# Mutating a nanobody against a HicA family toxin

The target is a type II toxin-antitoxin system HicA family toxin from Methylobacterium.

Target sequence: MAAVTPAAAIDRARALLVAEGFVEVGQGTRGESFYFSLPGAEGQLRVANHPRTPRQRLKHPEVVASLVVAEPLSEAALRGRLSATLRDFRARRGQPTMAIKPPRQL

Starting nanobody, numbered sequentially along the chain: QVQLQESGGGLVQAGGSLRLSCAASGRISSNFLMGWFRQAPGKEREFVAAIRLSNGSTNYADSVKGRFTISRDNAKNTVYLQMNSLKPEDTAVYYCAANDVRRPRRGSGYWGQGTQVTVSS

Predicted structure:
């Protein structure tokens, strides 16, 4: 499958995240980074065309996973990168405050 | 802290309707994102619907768009899932979930115990 621009891939990733239950709760000032929350989960997932600096990571500890698309990607490559980002998000979000565990998936 | 209590599950015939409720108690606020997930036996948990309490904006899984409606009652700190045109495929345990989007790292994620919905032919 043909690669698409970083911007198009990011738009596709945003749609895929919405389908998984994420809600966009913020954007960067240049419209190049997008921040998502998931009901019941601690932390946020970031999608952007550039990595965060160490300073930005310290400033925003609520971001626990980041998908960076800085180059053209095919649909298959994007889905693979997004899957890895979702695994990171699941691994790094905090524990539920209730004693009863949520289902293990997503 | 926040506690979530689901209610309204049960047995219903295909084509029927149910209304699920999720009552939130404790330190709930308008900064919360609330929603519903479901899990059928042997399947992965899947997103159903979400609502931002601050502005009422909603989001739905493709499989339920046009059939399910999420809503809120600010006075009761309660979120509802109106489920219409139910299909056997909607059979699952439905979980209410919530988090504080302004304080995402301080134990802001909460889940209810789930309520069973069974849709028969």
């Amino acid at each position: 499958m043909a690669a698409v621009t970083p911007a198009a891939a990011i738009d596709r990733a945003r749609a895929l995240l919405v389908a998984e239950g994420f809600v966009e709760v913020g954007q960067g000032t240049r419209g190049e980074s997008f921040y998502f929350s998931l009901p019941g989960a601690e932390g946020q997932l970031r999608v952007a065309n550039h990595p965060r600096t160490p300073r930005q990571r310290l400033k925003h500890p609520e971001v626990v996973a980041s998908l960076v698309v800085a180059e053209p990607l095919s649909e298959a490559a994007l889905r693979g990168r997004l899957s890895a980002t979702l695994r990171d998000f699941r691994a790094r979000r905090g524990q539920p405050t209730m004693a009863i565990k949520p289902p293990r998936q997503l | 802290q926040v506690q979530l209590q689901e209610s309204g599950g049960g047995l219903v015939q295909a084509g029927g309707s149910l209304r699920l409720s999720c009552a939130a108690s404790g330190r709930i606020s308008s900064n919360f994102l609330m929603g519903w997930f479901r899990q059928a036996p042997g399947k992965e948990r899947e997103f159903v619907a979400a609502i931002r309490l601050s502005n009422g904006s909603t989001n739905y899984a493709d499989s339920v768009k046009g059939r399910f409606t999420i809503s809120r009652d600010n006075a009761k700190n309660t979120v509802y899932l109106q489920m219409n045109s139910l299909k056997p495929e909607d059979t699952a345990v439905y979980y209410c979930a919530a988090n504080d989007v302004r304080r995402p790292r301080r134990g802001s994620g909460y889940w209810g115990q789930g309520t069973q919905v069974t849709v028969s032919s």

All structures and binding effects here are model predictions, and experiments might show something different.

## CDR3 and CDR1

Step 1 is N99T/P104R. In CDR3, Asn99 hydrogen-bonds to the backbone of target Gly40, while Pro104 pairs backbones with target Gly43 and rests on Glu62. The calculation favors the pair, which becomes the working design. Thr99 now bonds to the backbone of target Ala41, and Arg104 lies against target His60. Threonine's short polar side chain may suit this loop, but either mutation could supply the gain.

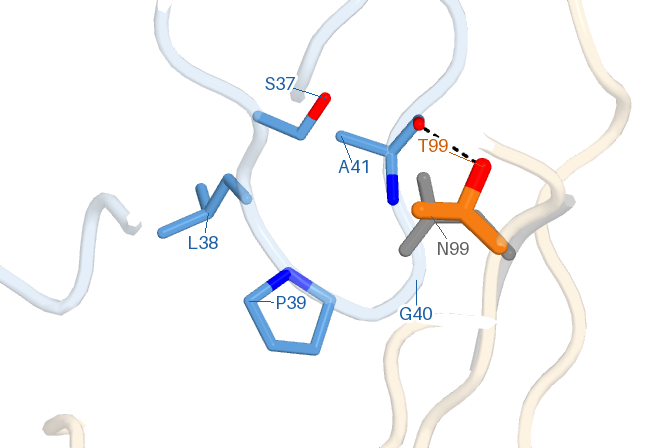
N99T beside target Ser37 to Ala41, with the old side chain gray, the new one orange and target residues blue. Dashes in these pictures mark polar contacts in a single prediction; the discussion ignores those that don't recur across predictions.

Step 2 is L33Y/G35L, in CDR1. Leu33 sits against target Val23, Ser37, Leu38 and Pro39, and Gly35 grazes Pro39. This is strongly disfavored, and the model cannot place the nanobody reliably. Enlarging both residues may crowd the patch.

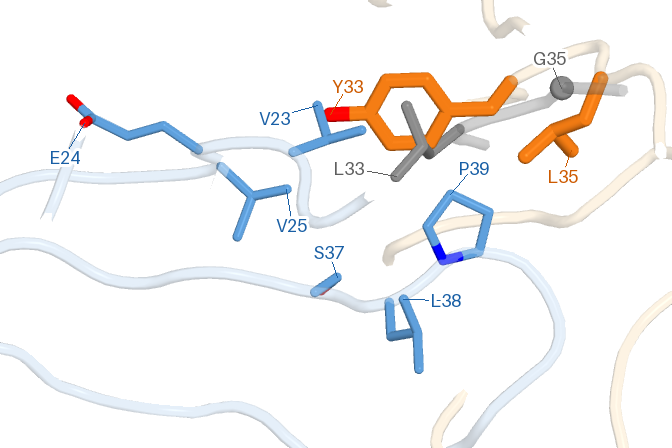
L33Y/G35L near target Val23, Ser37, Leu38 and Pro39.

Step 3 tries L33F alone at that mostly nonpolar patch. The calculation strongly disfavors it, again leaving the pose uncertain. Phenylalanine is hydrophobic too, so its rigid ring probably fits less well than leucine's smaller branched chain.

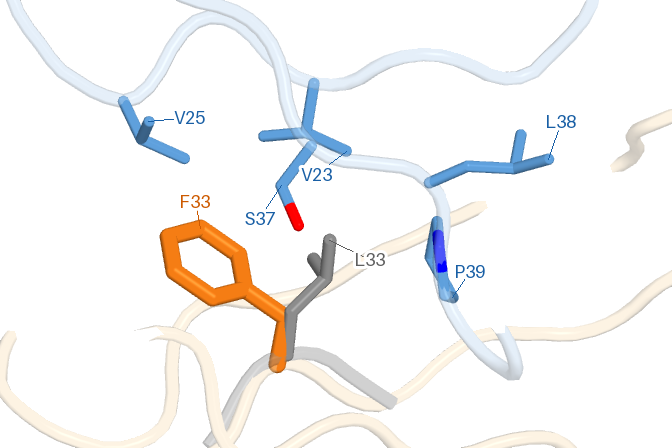
L33F near target Val23, Val25 and Ser37 to Pro39.

## CDR2 and CDR3 along the target's strands and loop

Step 4, R52Y, replaces a CDR2 arginine that lies across target Val23 and Val25. It is disfavored. Tyr52 keeps only Val25, and framework Phe47 loses target Glu20, although Ala50 gains target Pro39. A ring may cover the valines less well than a flexible chain.

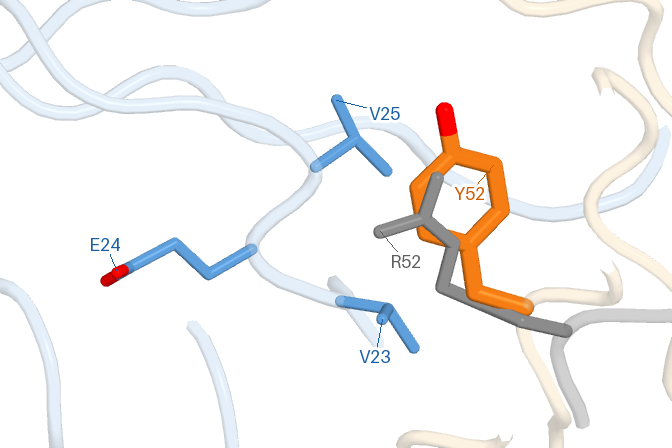
R52Y beside target Val23, Glu24 and Val25.

Step 5 is T99I/R104S, changing the residues that bond to target Ala41 and lean on target His60. The result is heavily disfavored, with no dependable pose. Losing either the hydroxyl or the long side chain could be responsible.

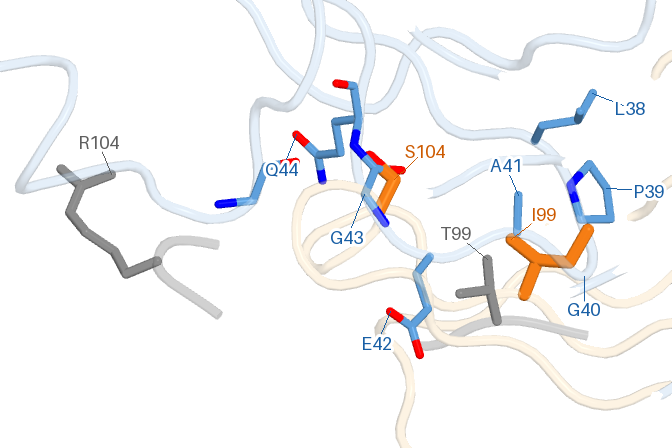
T99I/R104S laid onto the earlier design's pose, near target Leu38 to Gln44 and Glu62.

Step 6, R52Q, returns to the arginine over the target's valines. The calculation is about indifferent, and Arg52 stays. Gln52 touches only target Val23, suggesting that neither the positive charge nor the reach to Val25 is essential.

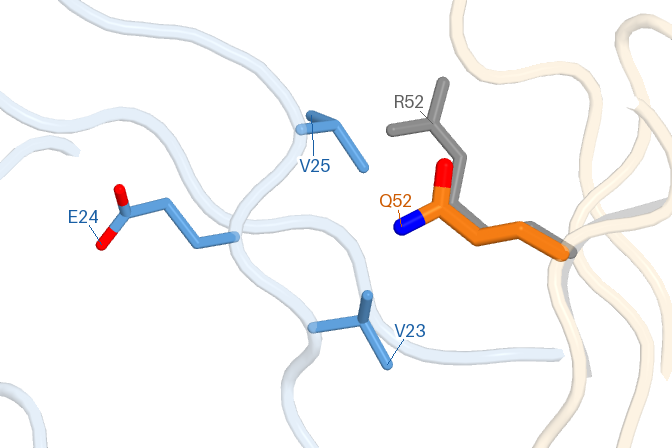
R52Q beside target Val23, Glu24 and Val25.

Step 7 makes T99I by itself, at the threonine bonded to the backbone of target Ala41. It is strongly disfavored, and no reliable complex emerges. This mutation would therefore suffice to explain step 5. Isoleucine is branched like threonine but bulkier and without a hydroxyl, so it likely leaves the target's backbone short of a polar partner.

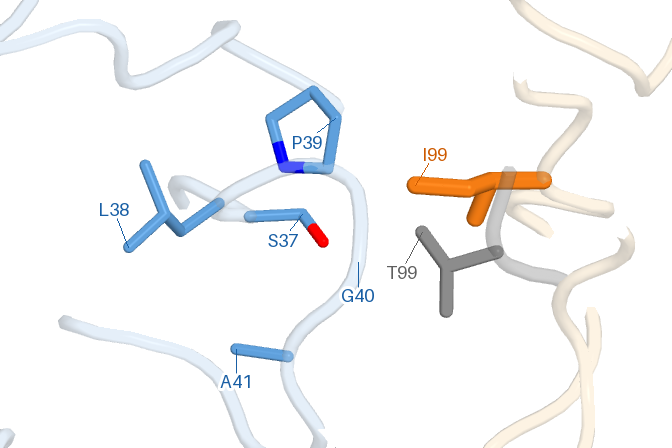
T99I beside target Ser37 to Ala41.

Step 8 is R52Y/S108L. Arg52 covers the target's valines, and Ser108 in CDR3 only brushes target Glu42. Favored by the calculation, the pair enters the working design. Tyr52 rests on target Val25, Leu108 lightly meets target Glu42 and Thr97, and the backbone of binder Arg102 gains a bond to target Gln44. Since R52Y alone was disfavored, Leu108 appears to make the difference, at least alongside Tyr52. Its slight contacts do not explain why.

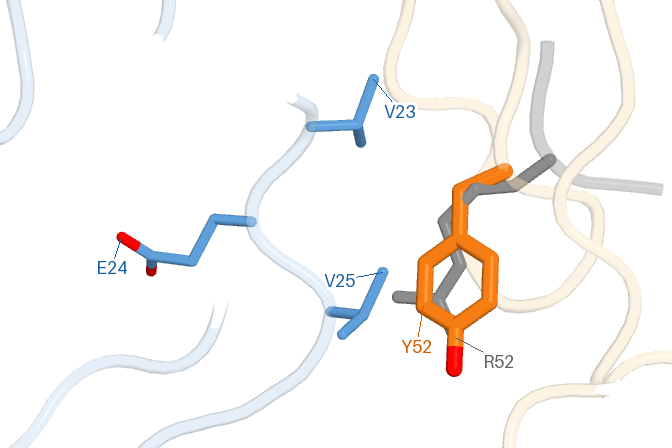
R52Y beside target Val23, Glu24 and Val25.

## The CDR3 loop and position 59

Step 9, G107A/L108Y, alters neighbors that both skim target Glu42, with Leu108 also near target Thr97. The calculation strongly disfavors it. The new side chains make only glancing contacts. Binder Arg106 gains a salt bridge to target Glu42, but the backbones of binder Arg102 and Arg105 lose their bonds to target Gln44 and Glu62. The added bulk may unsettle the loop.

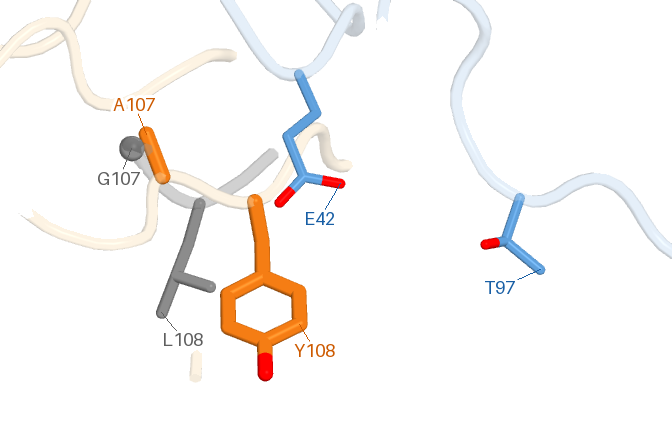
G107A/L108Y near target Glu42 and Thr97.

Step 10 is N59Q/R103K. Asn59 in CDR2 hydrogen-bonds to the backbone of target Val18, Gly21 and Phe22, whereas Arg103 hardly reaches target Glu62. Conservative as both look, they are heavily disfavored, and the pose becomes uncertain. Glutamine's extra carbon may misplace the amide, though the lysine's share is unknown.

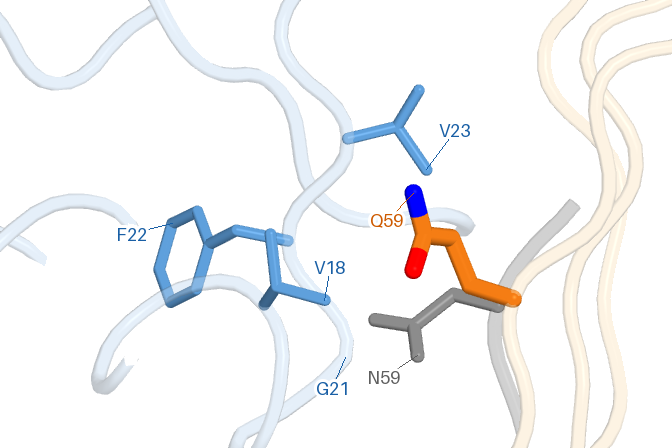
N59Q near target Val18, Gly21, Phe22 and Val23.

Step 11 is R103S/G109A. Arg103 is marginally in touch with target Glu62, and the backbone of Gly109 bonds to target Glu42 and Thr97. This variant is strongly disfavored. Ser103 stays peripheral, while Ala109 presses against target Gly40 to Glu42 without the glycine's bonds. The backbones of binder Arg104 and Arg105 also let go of target Glu62. Position 109 may lack room for a side chain.

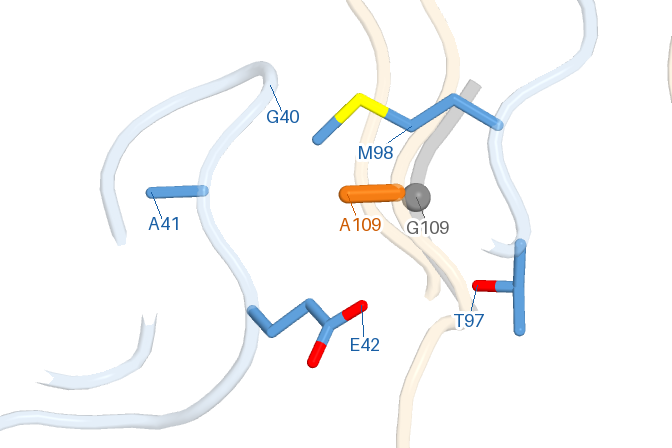
G109A near target Gly40 to Glu42, Thr97 and Met98.

Step 12, G107N, changes a glycine that just grazes target Glu42. The calculation favors it, and it joins the working design. Asn107 settles against target Gly43 and hydrogen-bonds to Gln44, while binder Arg102 gives up its bond to that glutamine. Framework Arg45 and Phe47 gain contact with target Gln105 and Leu38, respectively. The amide seems to provide a polar anchor that neither glycine nor alanine offers.

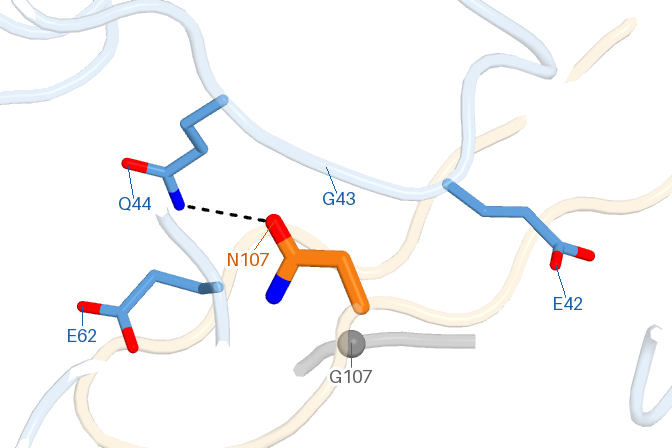
G107N near target Glu42, Gly43, Gln44 and Glu62.

## Around the target's Pro39 and Gly40

Step 13 is R102I/G109N. Arg102 lightly touches target Gln44 and Glu62, and Gly109 bonds through its backbone to target Glu42. The pair is strongly disfavored. The nanobody shifts, Ile102 finds no stable partner, and Asn109 loses the glycine's bond. Crowding at 109 is again plausible, though not isolated.

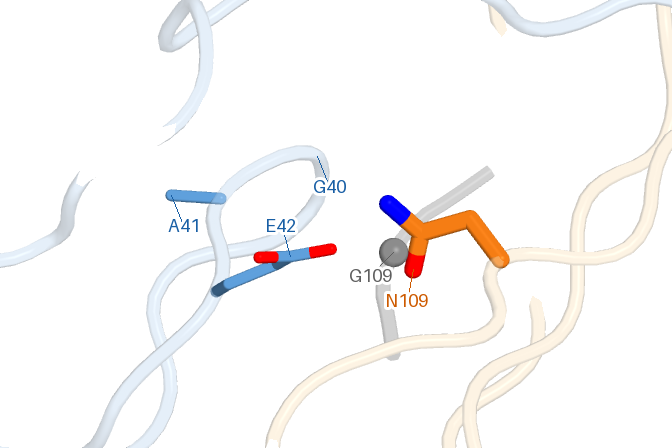
G109N beside target Gly40, Ala41 and Glu42.

Step 14 is T99H/R104H. By now Thr99 bonds to the backbone of target Leu38, Gly40 and Ala41, while Arg104 meets target His60 and Glu62. The calculation heavily disfavors the histidines. In a displaced pose, His99 bonds to target Ser37 and Ala41, His104 bonds to target Pro61, and binder Leu33 loses target Leu38. Polarity alone seems insufficient at 99, where a ring may be too large.

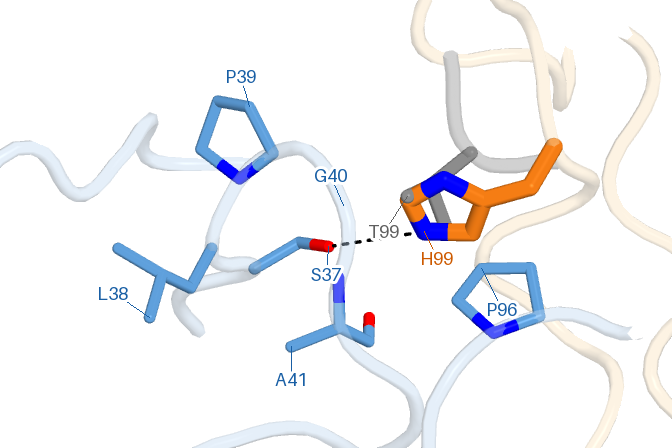
T99H near target Ser37 to Ala41 and Pro96.

Step 15 is L33G/L108F. Leu33 covers the patch around target Val23 and Pro39, and Leu108 now rests on target Met98. This is strongly disfavored, with no trustworthy placement. Glycine probably leaves the patch uncovered, although the ring at 108 could also contribute.

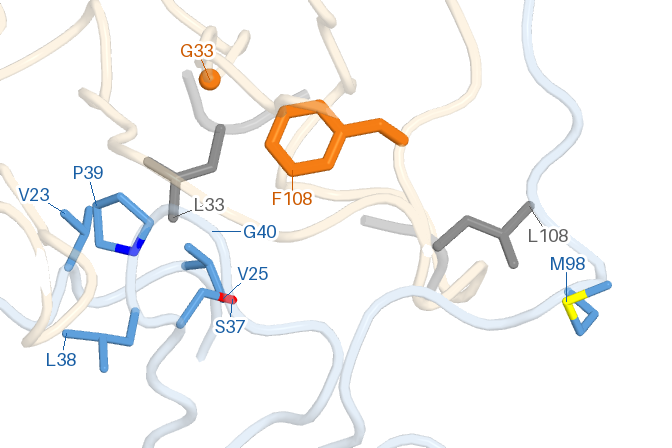
L33G/L108F near target Val23, Ser37 to Gly40 and Met98.

Step 16 is A98R/G109S, at residues whose backbones bond to target Gly40 and Glu42, respectively. The calculation strongly disfavors the combination. The pose moves and both bonds disappear, with Ser109 bonding to target Gly40 instead. Larger side chains may obstruct the close approach that backbone pairing needs.

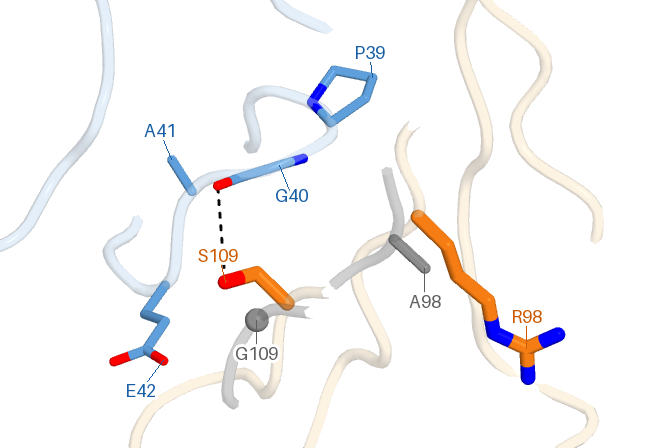
A98R/G109S beside target Pro39 to Glu42.

Step 17 is Y52A/T99E. Tyr52 lies on target Val25, and Thr99 holds the backbone of target Leu38, Gly40 and Ala41. The outcome is heavily disfavored. Ala52 still reaches Val25, but Glu99 loses the threonine's bonds and the nanobody shifts. A carboxylate cannot donate hydrogen bonds to backbone carbonyls, which makes Glu99 the likelier cause.

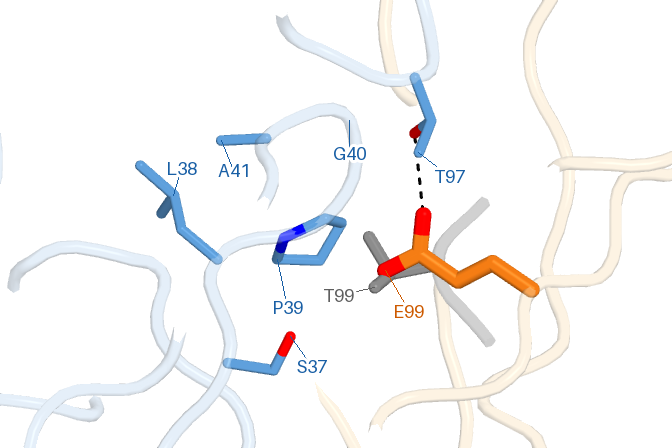
T99E near target Ser37 to Ala41 and Thr97.

## The whole interface

The best design is the one from step 12, carrying R52Y/N99T/P104R/G107N/S108L. The calculation strongly favors it over the start and models its interface with confidence.

Final sequence: QVQLQESGGGLVQAGGSLRLSCAASGRISSNFLMGWFRQAPGKEREFVAAIYLSNGSTNYADSVKGRFTISRDNAKNTVYLQMNSLKPEDTAVYYCAATDVRRRRRNLGYWGQGTQVTVSS

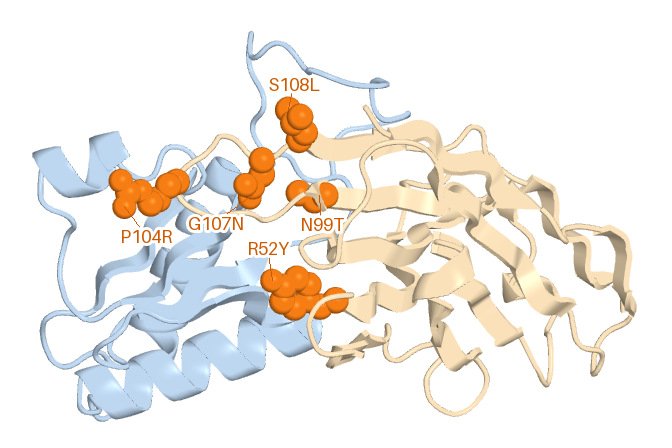
The final complex, with the target pale blue, the nanobody pale orange and side chains that differ from the start as orange spheres.

The predictions favor a binder that grips the exposed backbone of target Leu38 to Gln44 with compact residues. Threonine at 99 and asparagine at 107 supply short polar side chains, while Ala98 and Gly109 bond through their own backbones. Binder Asn59 makes a similar backbone anchor near target Gly21. Variants that changed 59, 98 or 109 all fared much worse, though each carried a second mutation.

Nonpolar contacts complete the modelled interface. Leucine is preferred at 33, over target Val23 and Pro39, and Leu108 rests on target Met98. Binder Arg104 lies against target His60, and the untested framework residues Phe37, Arg45, Tyr95 and Trp111 meet the target's C-terminal tail. Position 52 is more tolerant, accepting glutamine or, together with Leu108, tyrosine.

The predictions argue against rings at 33, against nonpolar, bulky or acidic replacements at 99, and, less certainly, against rings at 108 or any side chain at 109.